# Side-chain preferences of a minibinder against a TerB family protein

## The target surface

The binder covers a mostly helical surface of a tellurite resistance TerB family protein from a Rhodospirillaceae bacterium. Arginines, lysines and several acidic residues surround a hydrophobic patch, and the 66-residue minibinder meets them with a long loop and its third helix. All structures and outcomes below come from computational prediction, and none has been tested in the laboratory.

Target, possibly one domain of the full protein: MTSEPLPAILHDKLHEEVEQFADRDFLKAVLGVSVLCALADDEISIEERFQIDDVLAQDPVLSTFDTTRATRIFDDFAEAVQIDPERARDVLMAKVKRIGESNAKQARTAMRAAWLIIAVDGTITMREDATFCYLCSLAGLEADIVRLGVETAW

Starting binder: NEEAFKALYDFILGTGEGLLVDVDDLPPELLDFLKNELGLSEEEIYKIIKEAGREANIYYKKYINQ

Here is the predicted structure of the unmutated complex.
């Protein structure tokens, strides 16, 4: 179903906000959320990983990040969660909570950018969605409002 | 480079973050030492950070987290 493109208006605003808020803590929050969601089912498939790399390079909003740096951080965070899941998850969740406490607008933008990454193929598993909602709540945000600025009318 | 690895590993281990540490997290003095005293490129520094971070996470898992 197609209606007037409110999400497209919010997507253009998301691009502006990412350019405004992109700093070290922002990038790590975005990629930390993405890793935690992608590993909600304990693995990242080769196909899913390829799609994540592609969206980081190709999406106009996400290509604001240096693609090589973003890819390396994602890899390193994913490896940390696989080697040492309890500590790595706790540290990443603390980063999400901290950005929400210090700058709610920046945190909302970060969660929206992360949603763009994990929803790249239009399909989200139940565990990925539950993880995303939990991380939004850690940042003091409502997932439905976050996703409104990113989703197409699906 | 053993000297770079030792310096990076000691710093990274102390953060408690392992592979979650990246080049922008380094103290400016450490980064300066690696670049200017040891003459390492950014690529070389990244590779050593990753190796040291991996070893730190392995250490935490084995000796700290149970």
């Amino acid at each position: 179903m197609t209606s007037e493109p409110l999400p497209a208006i919010l997507h253009d605003k998301l691009h502006e906000e990412v350019e405004q808020f992109a700093d070290r803590d922002f990038l790590k929050a975005v990629l930390g959320v993405s890793v935690l969601c992608a590993l909600a089912d304990d693995e990242i498939s080769i196909e899913e990983r390829f799609q994540i790399d592609d969206v980081l390079a190709q999406d106009p909003v996400l290509s604001t990040f240096d693609t090589t740096r973003a890819t390396r951080i994602f890899d390193d965070f994913a490896e940390a969660v696989q080697i040492d899941p309890e500590r790595a998850r706790d540290v990443l969740m603390a980063k999400v909570k901290r950005i929400g406490e210090s700058n709610a607008k920046q945190a909302r933008t970060a969660m929206r950018a992360a949603w763009l990454i994990i929803a790249v193929d239009g399909t989200i598993t139940m565990r990925e969605d539950a993880t995303f909602c939990y991380l939004c709540s850690l940042a003091g945000l409502e997932a439905d409002i976050v996703r409104l600025g990113v989703e197409t009318a699906w | 480079n053993e000297e770079a690895f030792k310096a990076l590993y000691d710093f990274i281990l102390g953060t408690g973050e392992g592979l979650l540490v990246d080049v922008d997290d380094l103290p400016p003095e450490l980064l300066d030492f690696l670049k200017n005293e040891l003459g390492l490129s950014e690529e070389e520094i990244y590779k050593i950070i990753k190796e040291a971070g991996r070893e730190a996470n392995i250490y935490y898992k084995k000796y700290i987290n149970q």

Each mutant carries one swap in the binder and is compared with the parent sequence, the best design up to that point.

## Helix 2 and the acidic end of the loop

P28D is predicted to be beneficial and enters the parent sequence. Neither proline nor aspartate at this helix 2 position makes lasting contact with the target, so the contacts do not explain the gain.

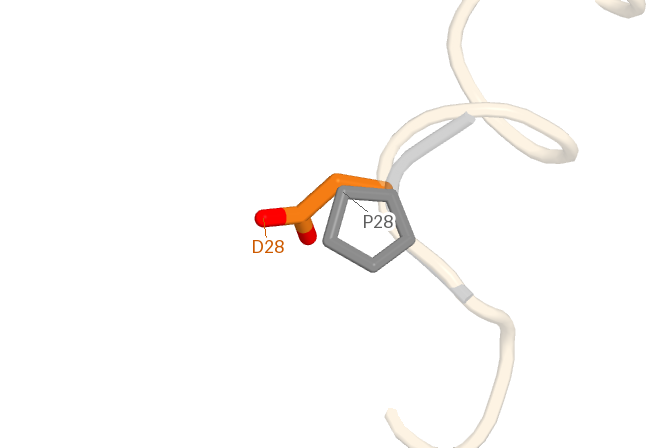
P28D, with no target residue near enough to draw; close-ups show the old side chain in gray, the new one in orange and target residues in blue. Here and below, any dashes link polar atoms that lie close in one sampled model; the text counts only contacts that most of the models share.

With D25E, computed binding goes down. The binder's loop residue Asp25 forms salt bridges with target Arg24 and Lys28, whereas glutamate keeps only the Lys28 bridge. Binder Asp24 also pairs with Lys28, and binder Leu20 loses its backbone hydrogen bond to that lysine. The extra methylene may place the charge less well.

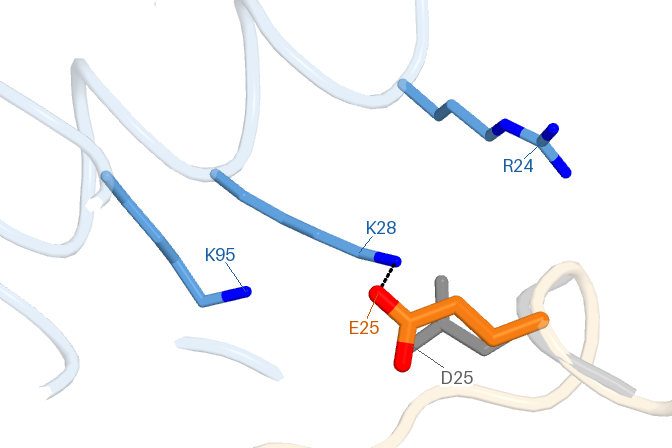
D25E with target Arg24, Lys28 and Lys95.

## Along helix 3

The R54Y mutant is predicted to bind much more weakly. Binder Arg54 forms a salt bridge with target Glu79, while tyrosine offers it a neutral hydrogen bond and rests against target Ile83. The added nonpolar contact apparently cannot replace a positive charge beside this acidic residue.

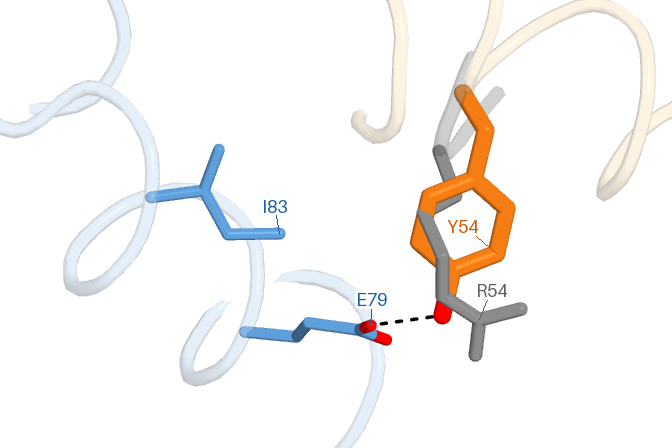
R54Y with target Glu79 and Ile83.

Predicted affinity is lower for N57Q. Binder Asn57 only grazes target Ala80, Ile83, Asp84 and Arg87, and the longer glutamine presses against Ala80, Ile83 and Asp84. More contact brings no benefit here, possibly because the space suits a shorter amide.

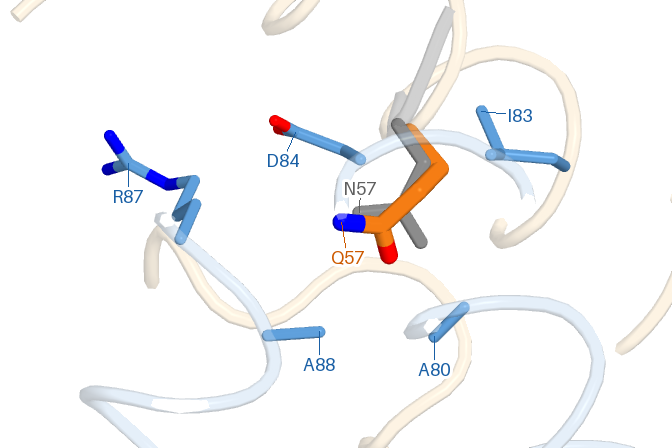
N57Q with target Ala80, Ile83, Asp84, Arg87 and Ala88.

E43K is predicted to be strongly deleterious. Binder Glu43 pairs with target Arg72, but lysine finds no steady partner. Reversing the charge removes a salt bridge and probably adds repulsion.

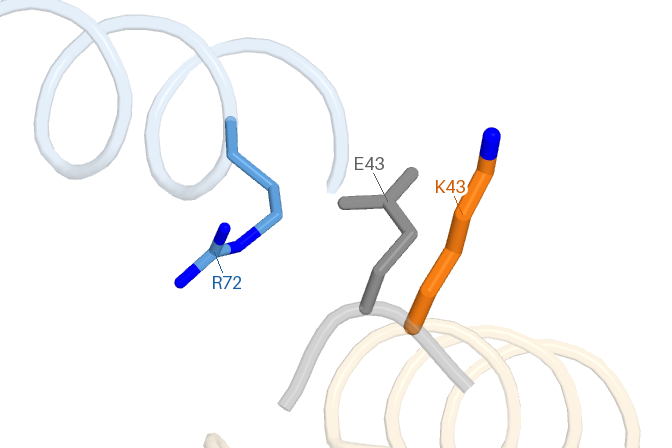
E43K with target Arg72.

For Y60E, computed binding goes down. The ring of binder Tyr60 lies against target Arg87, and glutamate replaces that contact with a salt bridge. This arginine may be better served by a broad aromatic face than by an opposite charge, although loop contacts also rearrange.

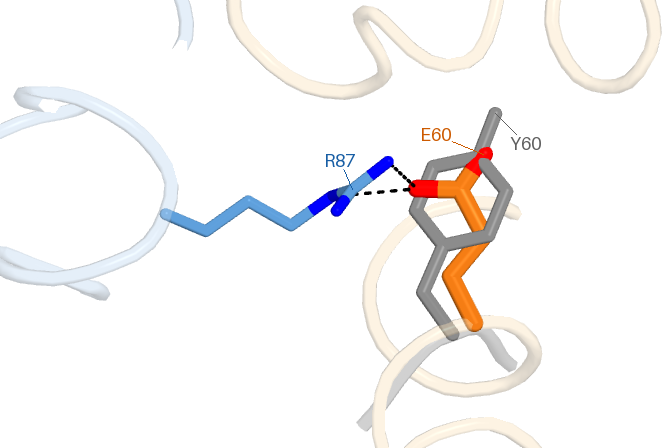
Y60E with target Arg87, the old binder overlaid on the new pose.

## The loop across the hydrophobic and basic patches

The G18L mutant is predicted to bind more tightly and becomes the parent sequence. Binder Gly18 has no persistent target contact, whereas leucine lies against target Arg87, plausibly covering the aliphatic part of its side chain. Binder Leu19 moves from target Asp76 and Glu79 to Ile83, and Leu20 reaches target Ala88. Similar shifts accompany Y60E, so the new leucine contact is the likelier source of the gain.

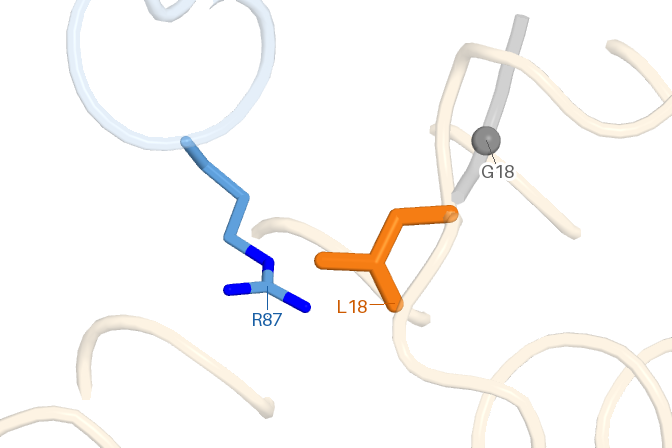
G18L with target Arg87.

Predicted affinity is lower with D24Y. Binder Asp24 forms salt bridges with target Lys28 and Arg69, and both touches target Arg24 and hydrogen-bonds to it through the backbone. Tyrosine keeps the Arg24 contacts and lies against Arg69 with a hydrogen bond, but gives up the salt bridges. This basic cluster appears to prefer a carboxylate.

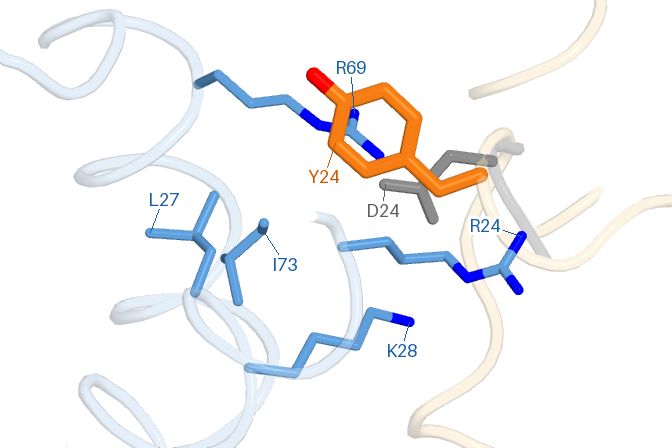
D24Y with target Arg24, Leu27, Lys28, Arg69 and Ile73.

D22E is predicted to be beneficial and is carried forward. In the parent, binder Asp22 sits near the like charge of target Asp76. Glutamate remains near that charge but also fits against target Lys28, Ile73 and Asp76, suggesting that its extra length fills the site better.

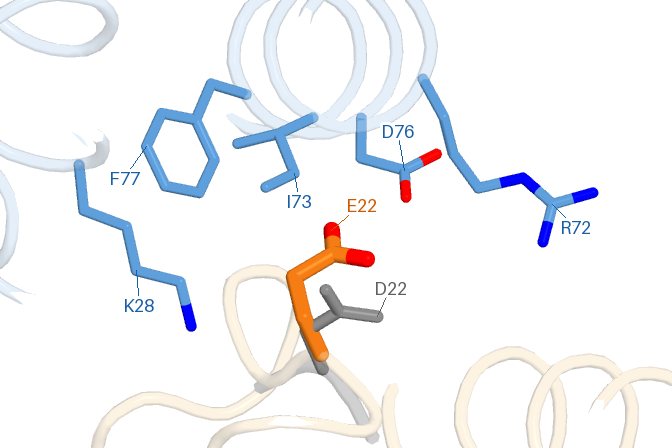
D22E with target Lys28, Arg72, Ile73, Asp76 and Phe77.

With E17R, computed binding goes down sharply. Binder Glu17 rests on target Val91 and forms salt bridges with Lys95 and Arg98. Arginine retains the Val91 contact but loses the bridges and brings a positive charge close to Lys95, which likely accounts for the drop.

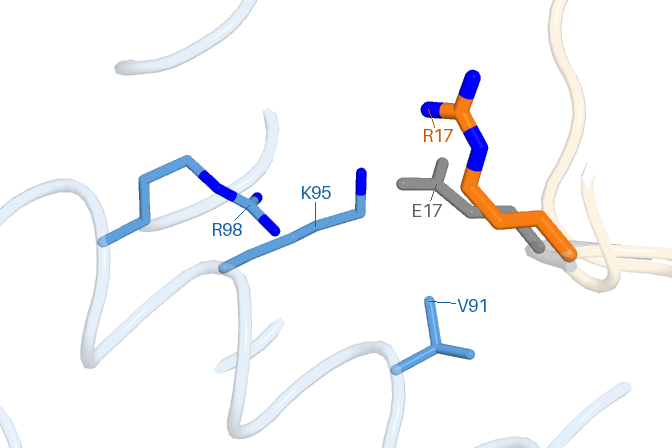
E17R with target Val91, Lys95 and Arg98.

## The contacts with target Arg87 and Lys28

Y60W is predicted to be neutral, and the parent keeps tyrosine. Binder Tyr60 now both lies against target Arg87 and hydrogen-bonds to it, while tryptophan preserves only the packing. Together with Y60E, this suggests that the aromatic ring matters more than the hydrogen bond.

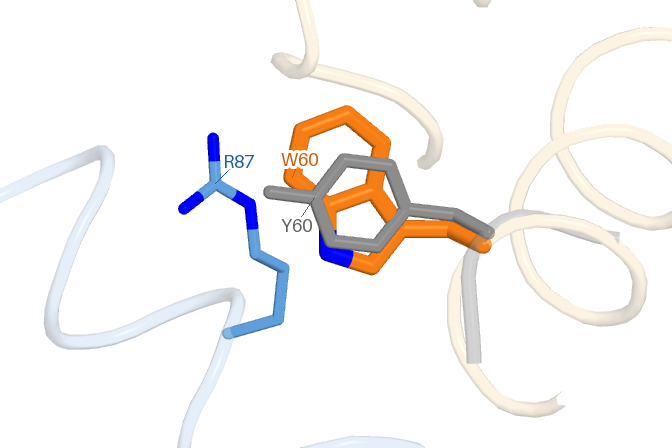
Y60W with target Arg87.

D25E, applied to the current parent, is predicted to bind much more weakly. Both aspartate and glutamate pair with target Lys28, and glutamate also touches target Arg24. Elsewhere, binder Asn57 loses its hydrogen bond to target Asp84, while binder Arg54 gains a bridge to target Glu79. The local contacts do not explain so large a loss, but the predictions favor the shorter acid in both backgrounds.

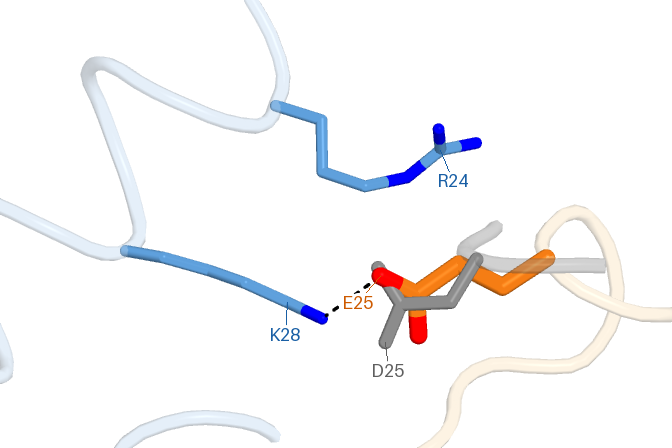
D25E with target Arg24 and Lys28.

## The edge at target Lys95 and Arg98

Predicted affinity is far lower for E17F. Phenylalanine cannot make the salt bridges that binder Glu17 forms with target Lys95 and Arg98. The mutant's placement on the target is too uncertain for its contacts to be interpreted.

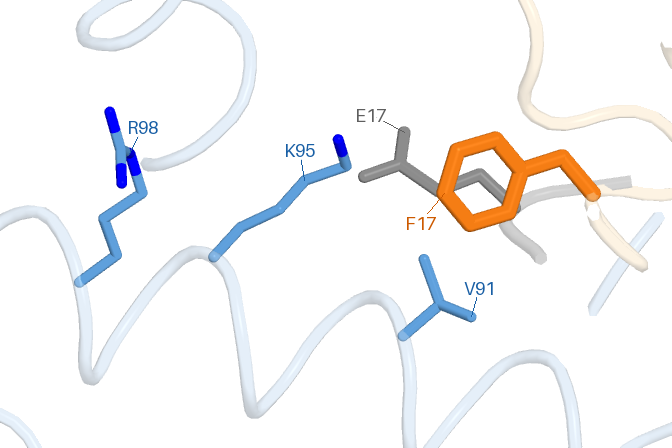
E17F with target Val91, Lys95 and Arg98.

E17I is predicted to be strongly deleterious. The binder shifts, and isoleucine lies among target Val18, Phe21, Thr64, Phe65 and Thr109, away from glutamate's partners. Binder Leu20 also loses contact with target Leu92. Since arginine, phenylalanine and isoleucine all fare poorly, the negative charge at position 17 probably helps hold the loop in place.

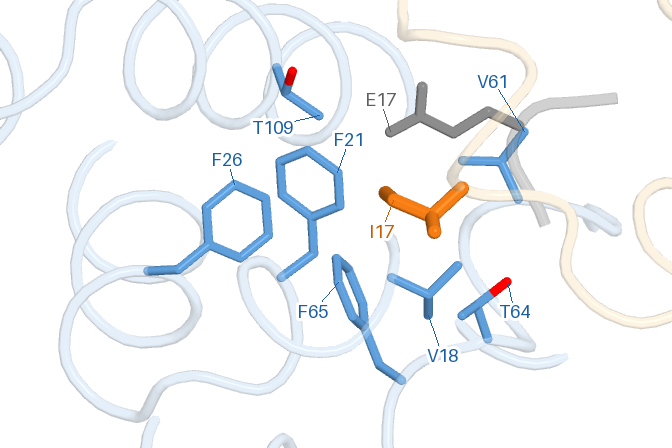
E17I with target Val18, Phe21, Thr64, Phe65 and Thr109, the old binder overlaid on the new pose.

## Around target Asp76 and Phe77

For Y46E, computed binding goes down steeply. Tyr46, on the binder's helix 3, lies against target Arg72 and Asp76 and hydrogen-bonds to Asp76. Glutamate touches and pairs with Arg72, but the Asp76 contacts disappear, as does the bridge from binder Glu43 to Arg72. The swap seems to trade one salt bridge for another at the cost of the ring's contacts.

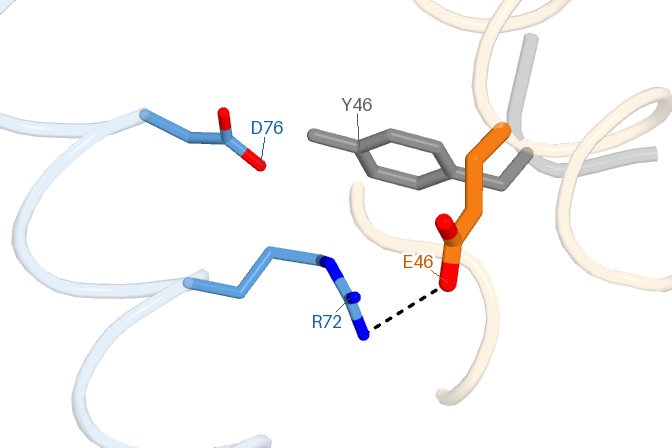
Y46E with target Arg72 and Asp76.

The L20S mutant is predicted to bind far more weakly. Binder Leu20 occupies the hydrophobic patch of target Phe77, Ala80, Ala88, Val91 and Leu92. Serine instead sits by target Ile73, Asp76 and Phe77, hydrogen-bonding to Asp76 and, through the backbone, to Lys28. The binder shifts, its Leu19 moves into the patch, and its Glu17 loses target Val91 and Lys95. Leu20 therefore appears to anchor the loop.

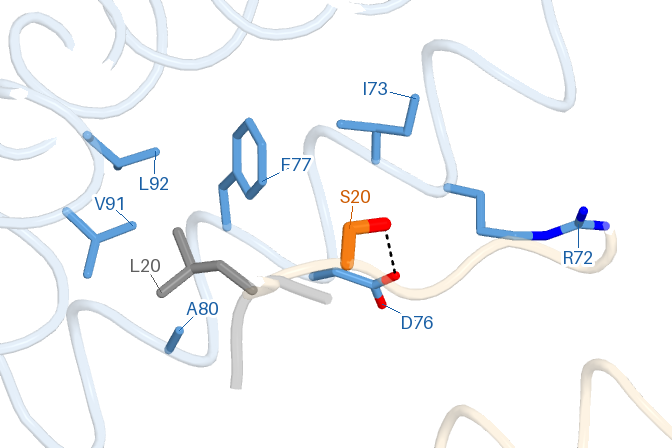
L20S with target Ile73, Asp76, Phe77, Ala80, Val91 and Leu92.

Predicted affinity is much lower for E22R. Binder Glu22 fits against target Lys28, Ile73 and Asp76. Arginine keeps the Ile73 contact and forms a salt bridge with Asp76, but puts a positive charge near Lys28. Complementing the lysine may matter more than complementing the aspartate.

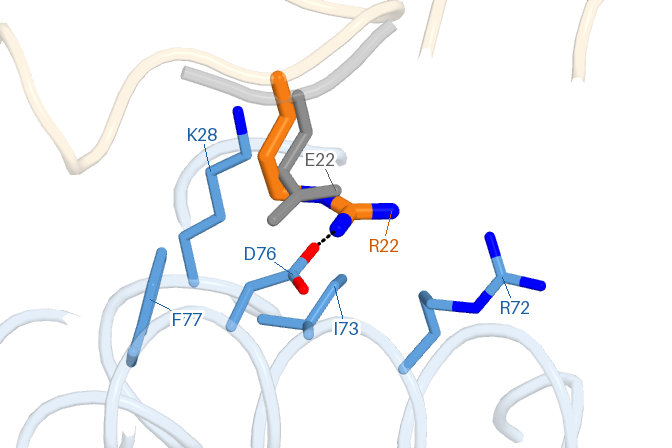
E22R with target Lys28, Arg72, Ile73, Asp76 and Phe77.

With E22H, computed binding goes down markedly. Histidine touches target Ile73 and Phe77 and hydrogen-bonds to Asp76, but lacks glutamate's contact with Lys28 and its negative charge. The new interactions apparently do not compensate.

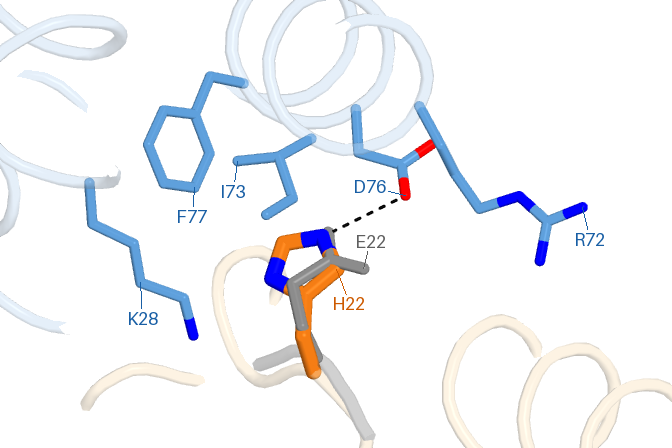
E22H with target Lys28, Arg72, Ile73, Asp76 and Phe77.

E22V is predicted to be highly deleterious. Valine still touches target Lys28 but no longer reaches Ile73 or Asp76, and the Lys28 salt bridge passes from binder Asp24 to binder Glu17. The variants at position 22 together suggest a need for both length and negative charge.

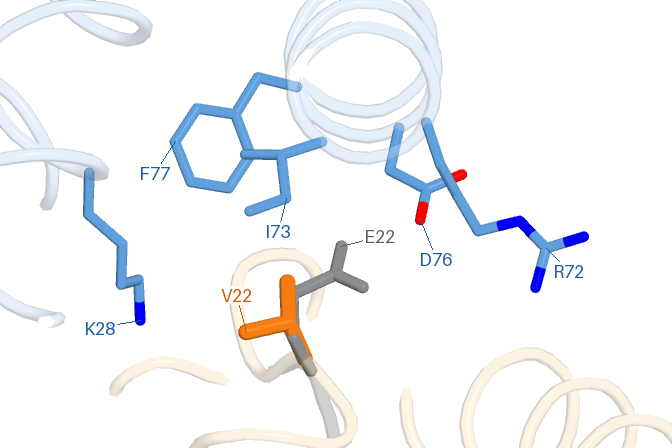
E22V with target Lys28, Arg72, Ile73, Asp76 and Phe77.

## What the target favors

The best design combines P28D, G18L and D22E. It is predicted to bind much more tightly than the starting binder, and its interface is modelled with confidence.

Final binder: NEEAFKALYDFILGTGELLLVEVDDLPDELLDFLKNELGLSEEEIYKIIKEAGREANIYYKKYINQ

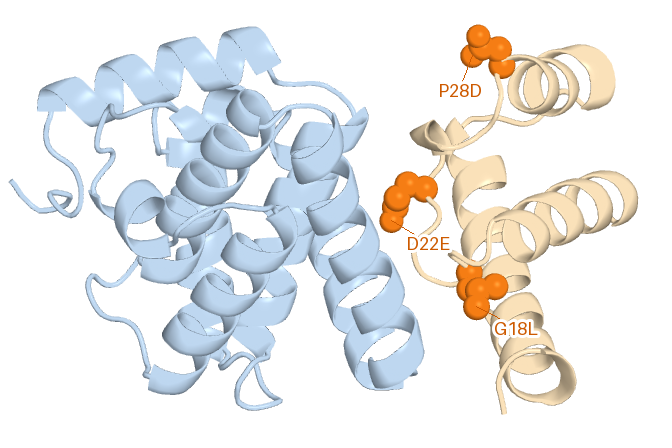
The final complex, with the target in pale blue, the binder in pale orange and the side chains that differ from the start as orange spheres.

The predictions favor a binder loop with a hydrophobic center and acidic flanks. Leu20 fills the patch around target Phe77, Val91 and Leu92, and Leu18 covers target Arg87. On one side, binder Glu17 pairs with target Lys95 and Arg98. On the other, binder Glu22, Asp24 and Asp25 meet the region of target Arg24, Lys28 and Arg69, with the longer acid preferred at 22 and the shorter at 25. Aspartate is also favored over proline at binder position 28, without a direct contact.

On helix 3, the predictions favor glutamate at 43 for target Arg72, tyrosine at 46 across Arg72 and Asp76, and tyrosine or tryptophan at 60 against Arg87. Asparagine is preferred to glutamine at 57, and arginine to tyrosine at 54, although the Arg54 bridge to target Glu79 is absent from the final model.

They disfavor removing or reversing the binder's negative charges opposite basic target residues, putting a small polar residue at 20, and replacing the interface tyrosines with glutamate, even where that creates a new salt bridge.